User: How can a small helical binder hold on to a protein surface that mixes greasy side chains with polar and charged ones? The target is glutaredoxin from Flavonifractor plautii, and the binder is a 64-residue minibinder.

Target sequence: MAIKVYGSNICPGTMRFVSILTAHGIMPQFINVTGSIDHLKEFITFRDTSPLYDGMRGSGAIGFPLVQLEDGTYTRDVNTVLAGLGIDEKMEFSK

Starting design: MSLYERLRRAIEEVEEKTKSPKEREKARAMLAFIDQLKKSGFEFDEDQFDFLIEIMMEELKKNQ

A model of the two together, with the target as the first chain:
Amino acid sequence: MAIKVYGSNICPGTMRFVSILTAHGIMPQFINVTGSIDHLKEFITFRDTSPLYDGMRGSGAIGFPLVQLEDGTYTRDVNTVLAGLGIDEKMEFSK
Amino acid sequence: MSLYERLRRAIEEVEEKTKSPKEREKARAMLAFIDQLKKSGFEFDEDQFDFLIEIMMEELKKNQ
Repeated sequence: MAIKVYGSNICPGTMRFVSILTAHGIMPQFINVTGSIDHLKEFITFRDTSPLYDGMRGSGAIGFPLVQLEDGTYTRDVNTVLAGLGIDEKMEFSK
Repeated sequence: MSLYERLRRAIEEVEEKTKSPKEREKARAMLAFIDQLKKSGFEFDEDQFDFLIEIMMEELKKNQ
């Protein structure tokens, strides 16, 4: 099963992460949360309860990208994902 | 020409001109992703074009 990336086409961090993956031959399943009401509901439902968003709920920050690995594990730590895939490149935060 | 077509064309130029097999493979993968974006109904605006082309060109030139 492919890596899933929940994010938005208007989110720079989302698009940078996906661009890095594709540059290294990894084609993720991109879940565009801002392009589908069903995907938006799915993301909000997860964000409402997941410990990954503790401290972020109520702040106005969205928390993109959200990554689901092939084993079903969720993470927001994109650099750990890149390292786990053998990609020796790191994203800078906050863009 | 649409912003999608301009983005796609910029990456195609790299694929056509590069002498590096690795860079060619990266460009092909990026073209596939650009096509996936279009198929999913993305509407590109100039701000998206500018940052996406910058990001993709940066990643194409990296040799790591």

Reply: It has to cover nonpolar groups without stranding polar ones away from water. The site centres on a target helix carrying M15, R16, S19, I20, T22 and A23, flanked by loops bearing N9, I10, M27 and P28, with F30 on a strand and E89 on another loop. The binder faces it mainly with its second and third helices. All the structures and outcomes discussed here are computed, not measured.

User: The first trial is Q48I, in the binder's loop before the third helix. What happens?

Reply: Predicted binding is reduced. Q48 lies against the target's I10, so isoleucine might seem a natural partner, but the variant cannot be placed on the target with confidence. The starting design remains the running best.

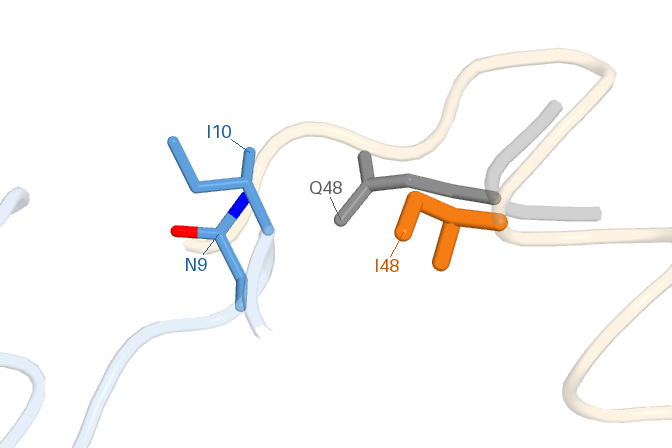
Q48I near the target's N9 and I10, with the old side chain gray, the new one orange and target residues blue. Dashes in these pictures mark polar contacts in a single prediction; the text counts only contacts that most of the models share.

User: And Q48L, with the branch farther from the backbone?

Reply: That is also a predicted loss, again with an uncertain pose. Since both nonpolar replacements fall short, glutamine's polar tip or flexibility may matter beside the target's I10.

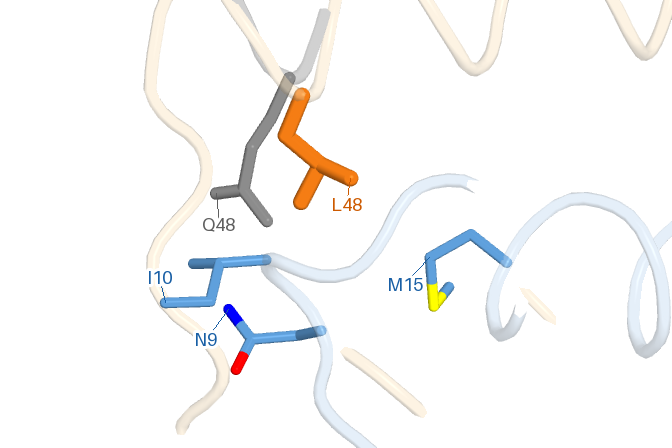
Q48L laid onto the earlier design's pose, with the target's N9, I10 and M15.

User: What about I55W, in the third helix?

Reply: Predicted affinity decreases. I55 rests against the target's R16, and with tryptophan there is no reliable pose to inspect. The large ring may not fit between the two proteins.

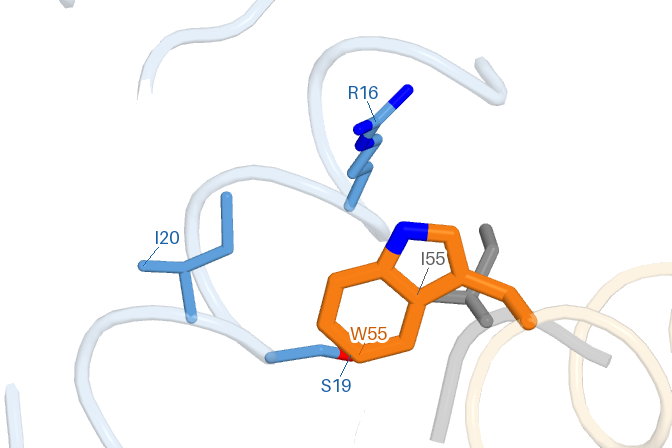
I55W with the target's R16, S19 and I20.

User: How does L52N+E59I fare, both in that same helix?

Reply: The predicted effect is negative. In the running best, L52 touches the target's M15, while E59 lies against its I20 and near its similarly charged E89. The variant removes a greasy side chain at one site and a charge at the other, but its pose is uncertain and neither edit can be singled out.

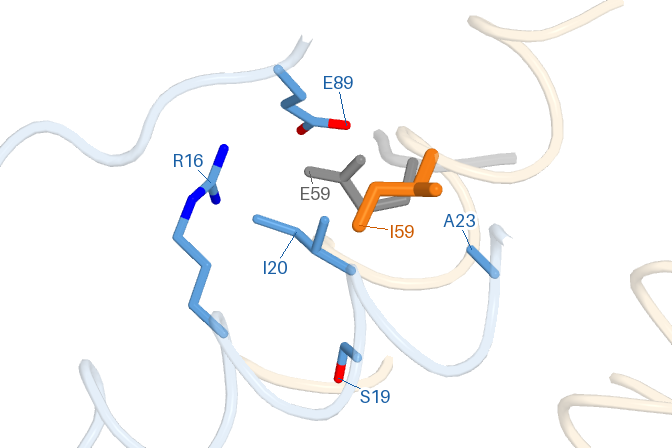
E59I with the target's R16, S19, I20, A23 and E89.

User: What does A32S do in the second helix?

Reply: Predicted binding is essentially unchanged. Alanine and serine both merely graze the target's M27, so the added hydroxyl seems to matter little. Elsewhere, the binder's K62 comes near the target's R16, another positive charge. The edit is not kept.

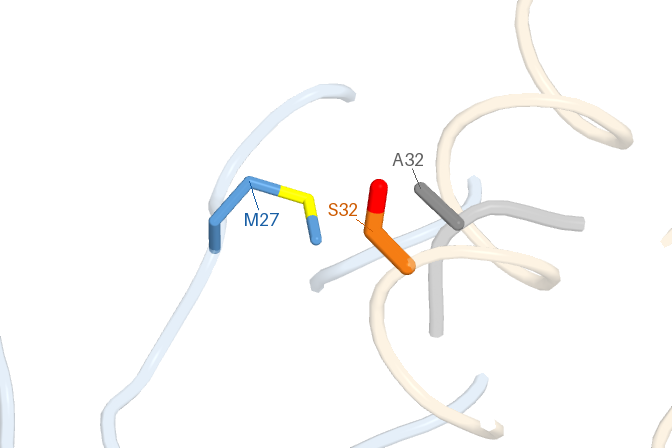
A32S beside the target's M27.

User: And F42Y, in the loop after that helix?

Reply: The predicted effect is neutral. F42 touches the target's N9, and tyrosine also reaches its F30 and N32. The wider contact brings no clear benefit, so phenylalanine stays.

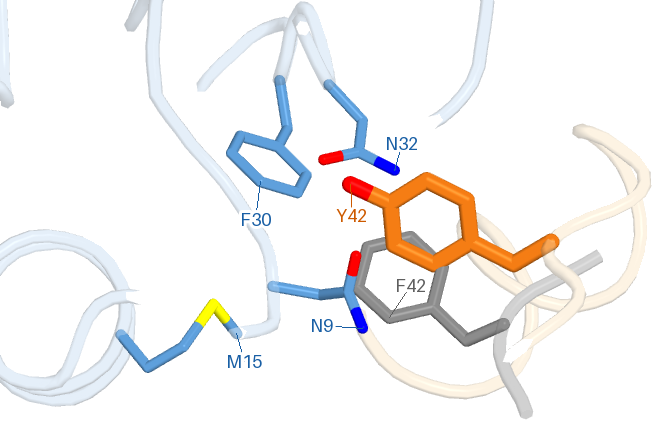
F42Y with the target's N9, M15, F30 and N32.

User: What follows from F51N, in the third helix?

Reply: Predicted affinity stays about the same. F51 covers the target's P12 and M15, whereas asparagine makes no lasting contact. The contacts do not explain why giving up the ring costs so little. The starting design is still the running best.

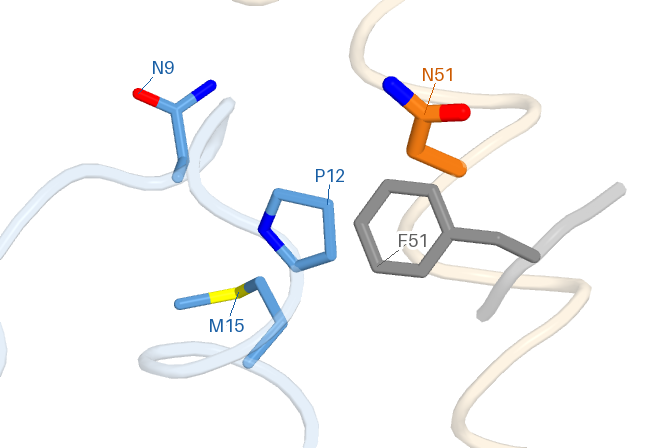
F51N with the target's N9, P12 and M15.

User: What about E59G by itself?

Reply: It gives a predicted loss, and the pose becomes uncertain. Glycine removes the charge near the target's E89, but also the side chain lying against its I20, and it tends to loosen helices. Relieving a possible repulsion apparently does not make up for what glutamate supplies.

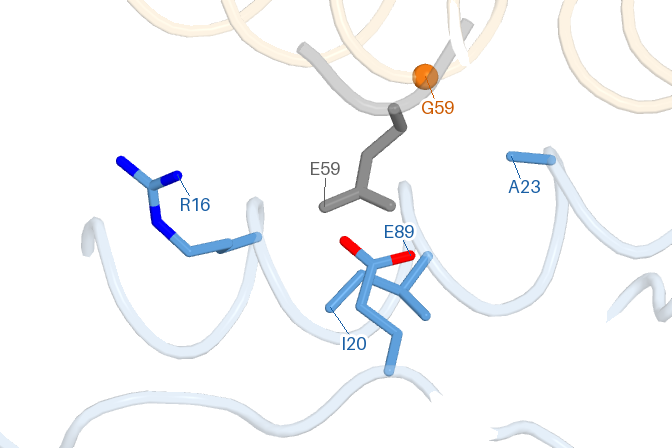
E59G with the target's R16, I20, A23 and E89.

User: How does A29N do, in the second helix?

Reply: Predicted binding is improved. Alanine only brushes the target's T22 and M27, while asparagine settles against T22 and forms a hydrogen bond with its backbone. Backbone carbonyls near the end of a helix often lack partners, so an amide plausibly suits this spot. The binder's I55 also picks up the target's M15. A29N enters the running best.

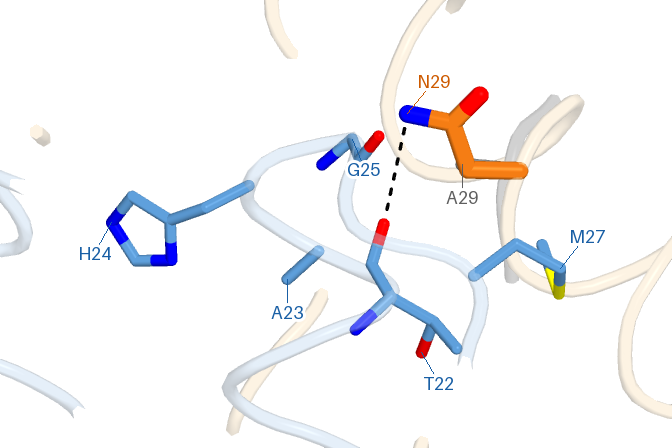
A29N with the target's T22, A23, H24, G25 and M27.

User: And its neighbour, M30F?

Reply: This is a predicted gain. Methionine touches the target's A23, but phenylalanine spreads across S19, T22 and A23. Those short side chains probably leave a shallow surface that a flat ring covers well. The binder's E59 also reaches A23, although its F33 and Q36 lose contact with the target's F30, and its I55 leaves M15. M30F is carried forward.

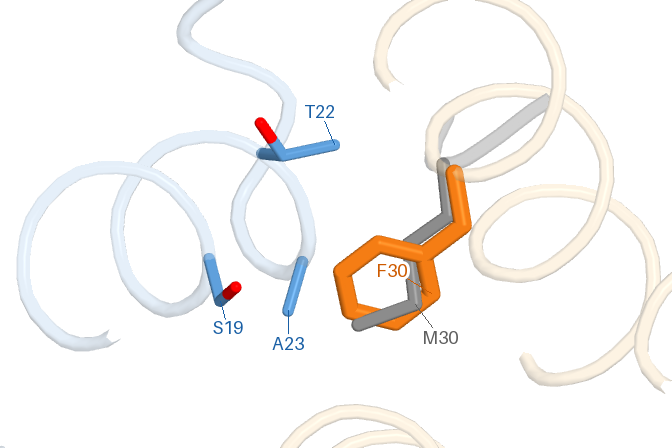
M30F with the target's S19, T22 and A23.

User: Back in the third helix, what does I55A do?

Reply: Predicted affinity increases. Isoleucine lies against the target's R16, whereas alanine touches its M15. Other contacts rearrange: the binder's F33 gains M27 and P28, its F42 gains the target's F30, and its F33 and L37 both leave M15. Together with the tryptophan result, this suggests a tight spot where less bulk lets the helices settle better. I55A is kept.

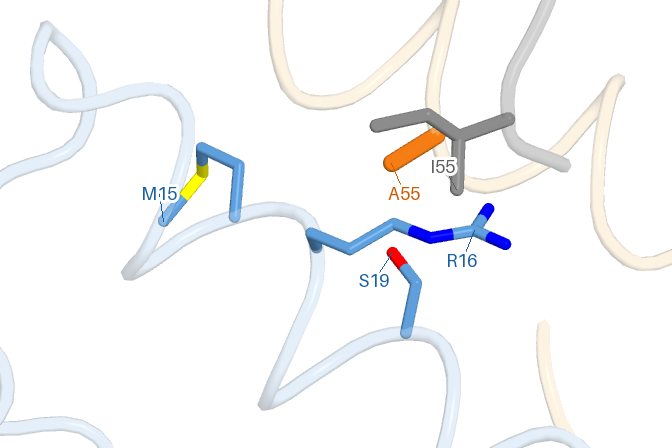
I55A with the target's M15, R16 and S19.

User: What if the binder's new phenylalanine becomes arginine, F30R?

Reply: There is a large predicted loss. Arginine keeps the contact with the target's A23 but gives up S19 and T22, and the binder shifts. Its N29 gains a hydrogen bond to A23's backbone, but its F33 trades M27 and P28 for S19, and its Q36 loses a hydrogen bond to P28's backbone. This uncharged patch seems to prefer a nonpolar cover, with a ring doing best among those tried. Phenylalanine stays.

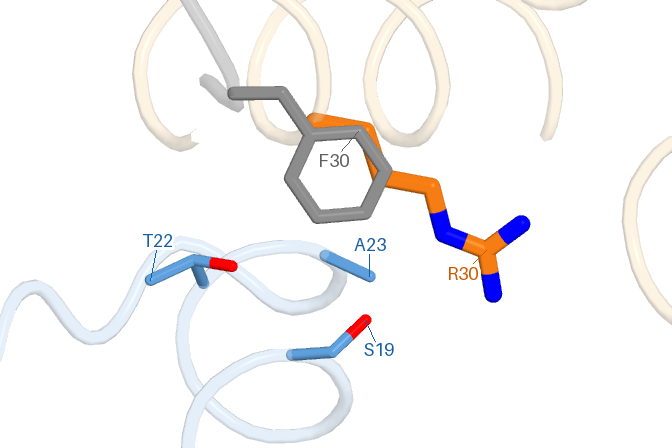
The binder's F30R with the target's S19, T22 and A23.

User: What about S40Q, late in the second helix?

Reply: The predicted effect is positive. Serine has no persistent contact, and glutamine only skims the target's F30, which hardly explains the gain. Glutamine's greater preference for helices could contribute. S40Q joins the running best.

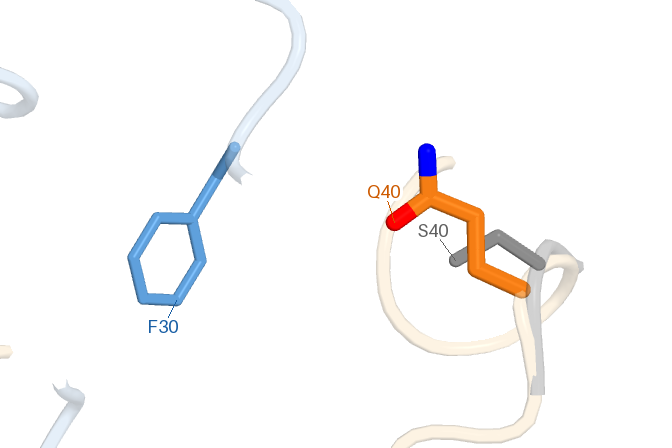
S40Q near the target's F30.

User: And F33Y, midway along that helix?

Reply: Predicted binding is reduced. F33 sits among the target's V18, T22, M27, P28 and F30. Tyrosine adds a hydrogen bond to P28's backbone, and the binder's N29 gains M27, but the ring loses the target's F30. In this largely nonpolar hollow, the new bond may not repay the cost of taking a hydroxyl out of water. The edit is dropped.

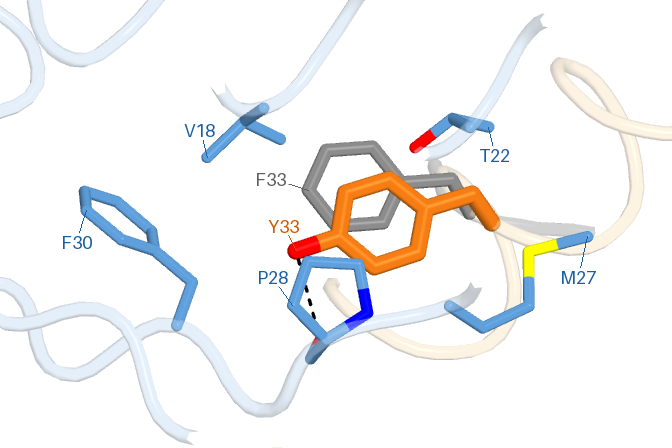
F33Y with the target's V18, T22, M27, P28 and F30.

User: What does an acidic residue do at binder position 55, with A55D?

Reply: Predicted affinity decreases sharply. Alanine now sits lightly against the target's M15, R16 and S19. Aspartate presses on R16 and makes a hydrogen bond to its backbone, and the binder's Q48 gains I10, yet no salt bridge forms. A charge in such close quarters probably sheds water without enough compensation. Alanine stays.

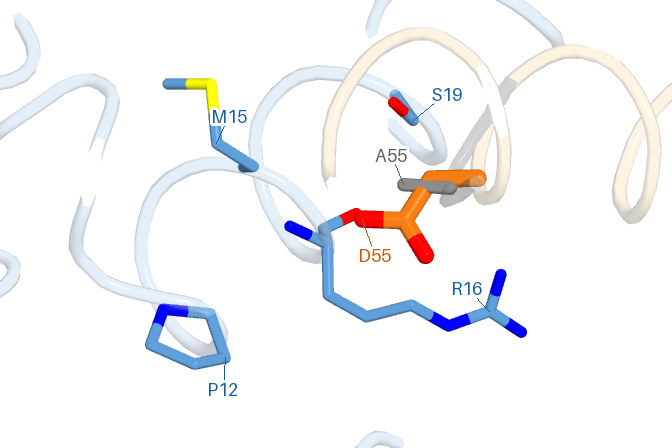
A55D with the target's P12, M15, R16 and S19.

User: How about K26L, in the second helix?

Reply: The predicted effect is strongly negative. K26 lies against the target's A23, and with leucine no dependable pose emerges. That modest contact does not explain so large a loss, though lysine's reach or charge may matter. The running best keeps K26.

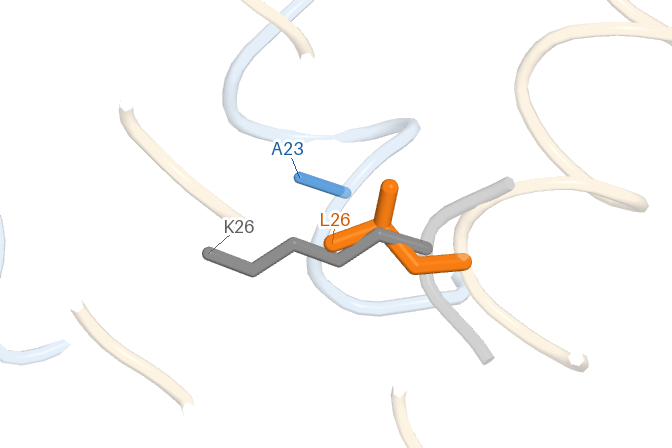
K26L near the target's A23.

User: What comes of L52F+K62R, in the third helix and the tail beyond it?

Reply: Together they give a predicted gain. F52 touches the target's M15, as leucine does. R62, like lysine, lies against the target's E89 and forms a salt bridge with it, while staying near the positive R16. The binder's Q48 gains I10, and its F42 trades the target's F30 for N9. An aromatic ring can pair well with methionine, and arginine with a carboxylate, but the credit cannot be divided. Both edits are carried forward.

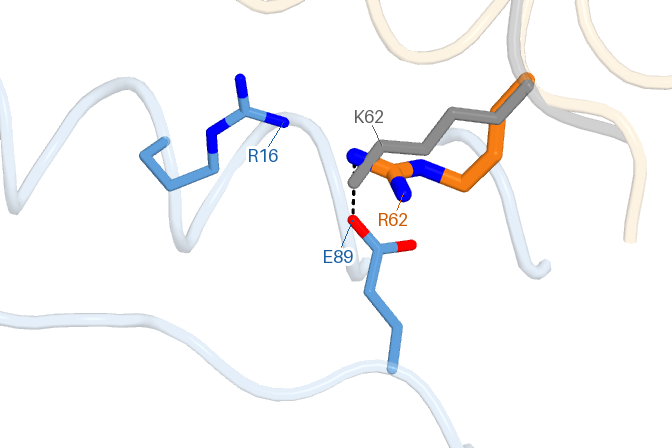
K62R with the target's R16 and E89.

User: What does E59I do alone, in this running best?

Reply: Predicted binding is greatly reduced. Here E59 forms a salt bridge with the target's R16 and lies against S19, I20 and A23, despite being near E89. Isoleucine keeps S19 and I20 but loses A23 and the salt bridge. The binder's R62 also packs less against E89, and its F42 replaces its F33 against the target's F30. As with glycine, removing glutamate is costly, plausibly because its length and charge suit the surface beside R16. E59 stays.

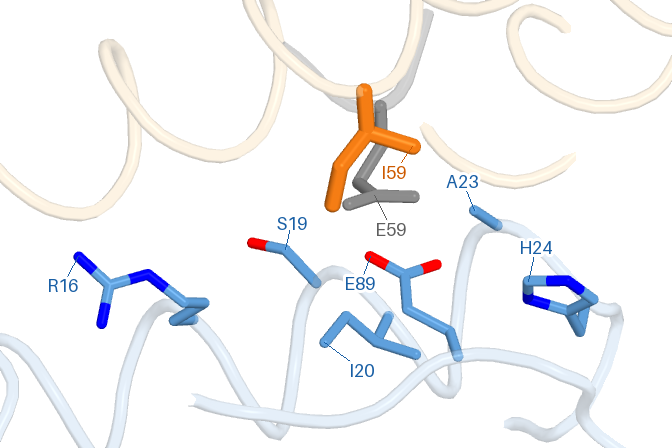
E59I with the target's R16, S19, I20, A23, H24 and E89.

User: And F33Y, now that F52 and R62 are in place?

Reply: Again the result is a predicted loss. Tyrosine once more gains the hydrogen bond to the target's P28 backbone and loses its F30. The binder's N29 and A32 gain contacts, but its L37 leaves the target's F30, its F42 leaves N9 and its E59 leaves A23. The repeat supports the inference that this hollow prefers a ring without a hydroxyl, and F33 stays.

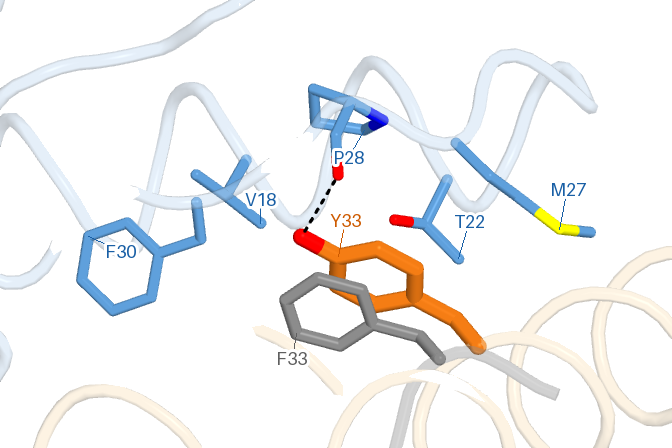
F33Y with the target's V18, T22, M27, P28 and F30.

User: Which design is best overall, and what does this target want from a binder?

Reply: The best carries A29N+M30F+S40Q+L52F+I55A+K62R. Its predicted binding is greatly improved over the start, and its interface is modelled with confidence.

Final design: MSLYERLRRAIEEVEEKTKSPKEREKARNFLAFIDQLKKQGFEFDEDQFDFFIEAMMEELKRNQ

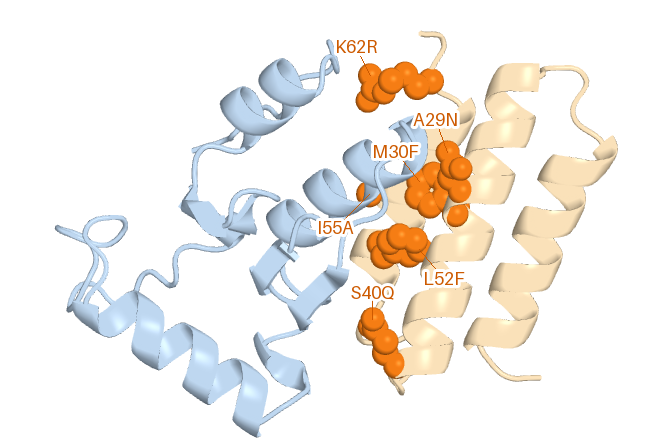
The whole final complex, with the target pale blue, the binder pale orange and side chains that differ from the start as orange spheres.

On the binder's second helix, the predictions favor phenylalanine at 30, over the target's S19, T22 and A23, and at 33, in the hollow formed by its V18, T22, M27, P28 and F30. Beside these, they favor asparagine at 29 to bond with the target's T22 backbone. Lysine at 26 and glutamine at 40 and 48 are also preferred, for less clear reasons.

Along the third helix, they favor a small, uncharged residue at 55 and glutamate at 59, which joins the binder's E58 in pairing with the target's R16. Phenylalanine at 52 against the target's M15 and arginine at 62 against its E89 are supported only as a pair. The edits tried at binder positions 32, 42 and 51 make little predicted difference.

The predictions argue against bulk or an acidic group at 55, arginine at 30, a hydroxyl on the ring at 33, and removing the glutamate at 59. They also disfavor branched, greasy replacements at 26 and 48, even though both positions touch nonpolar target residues.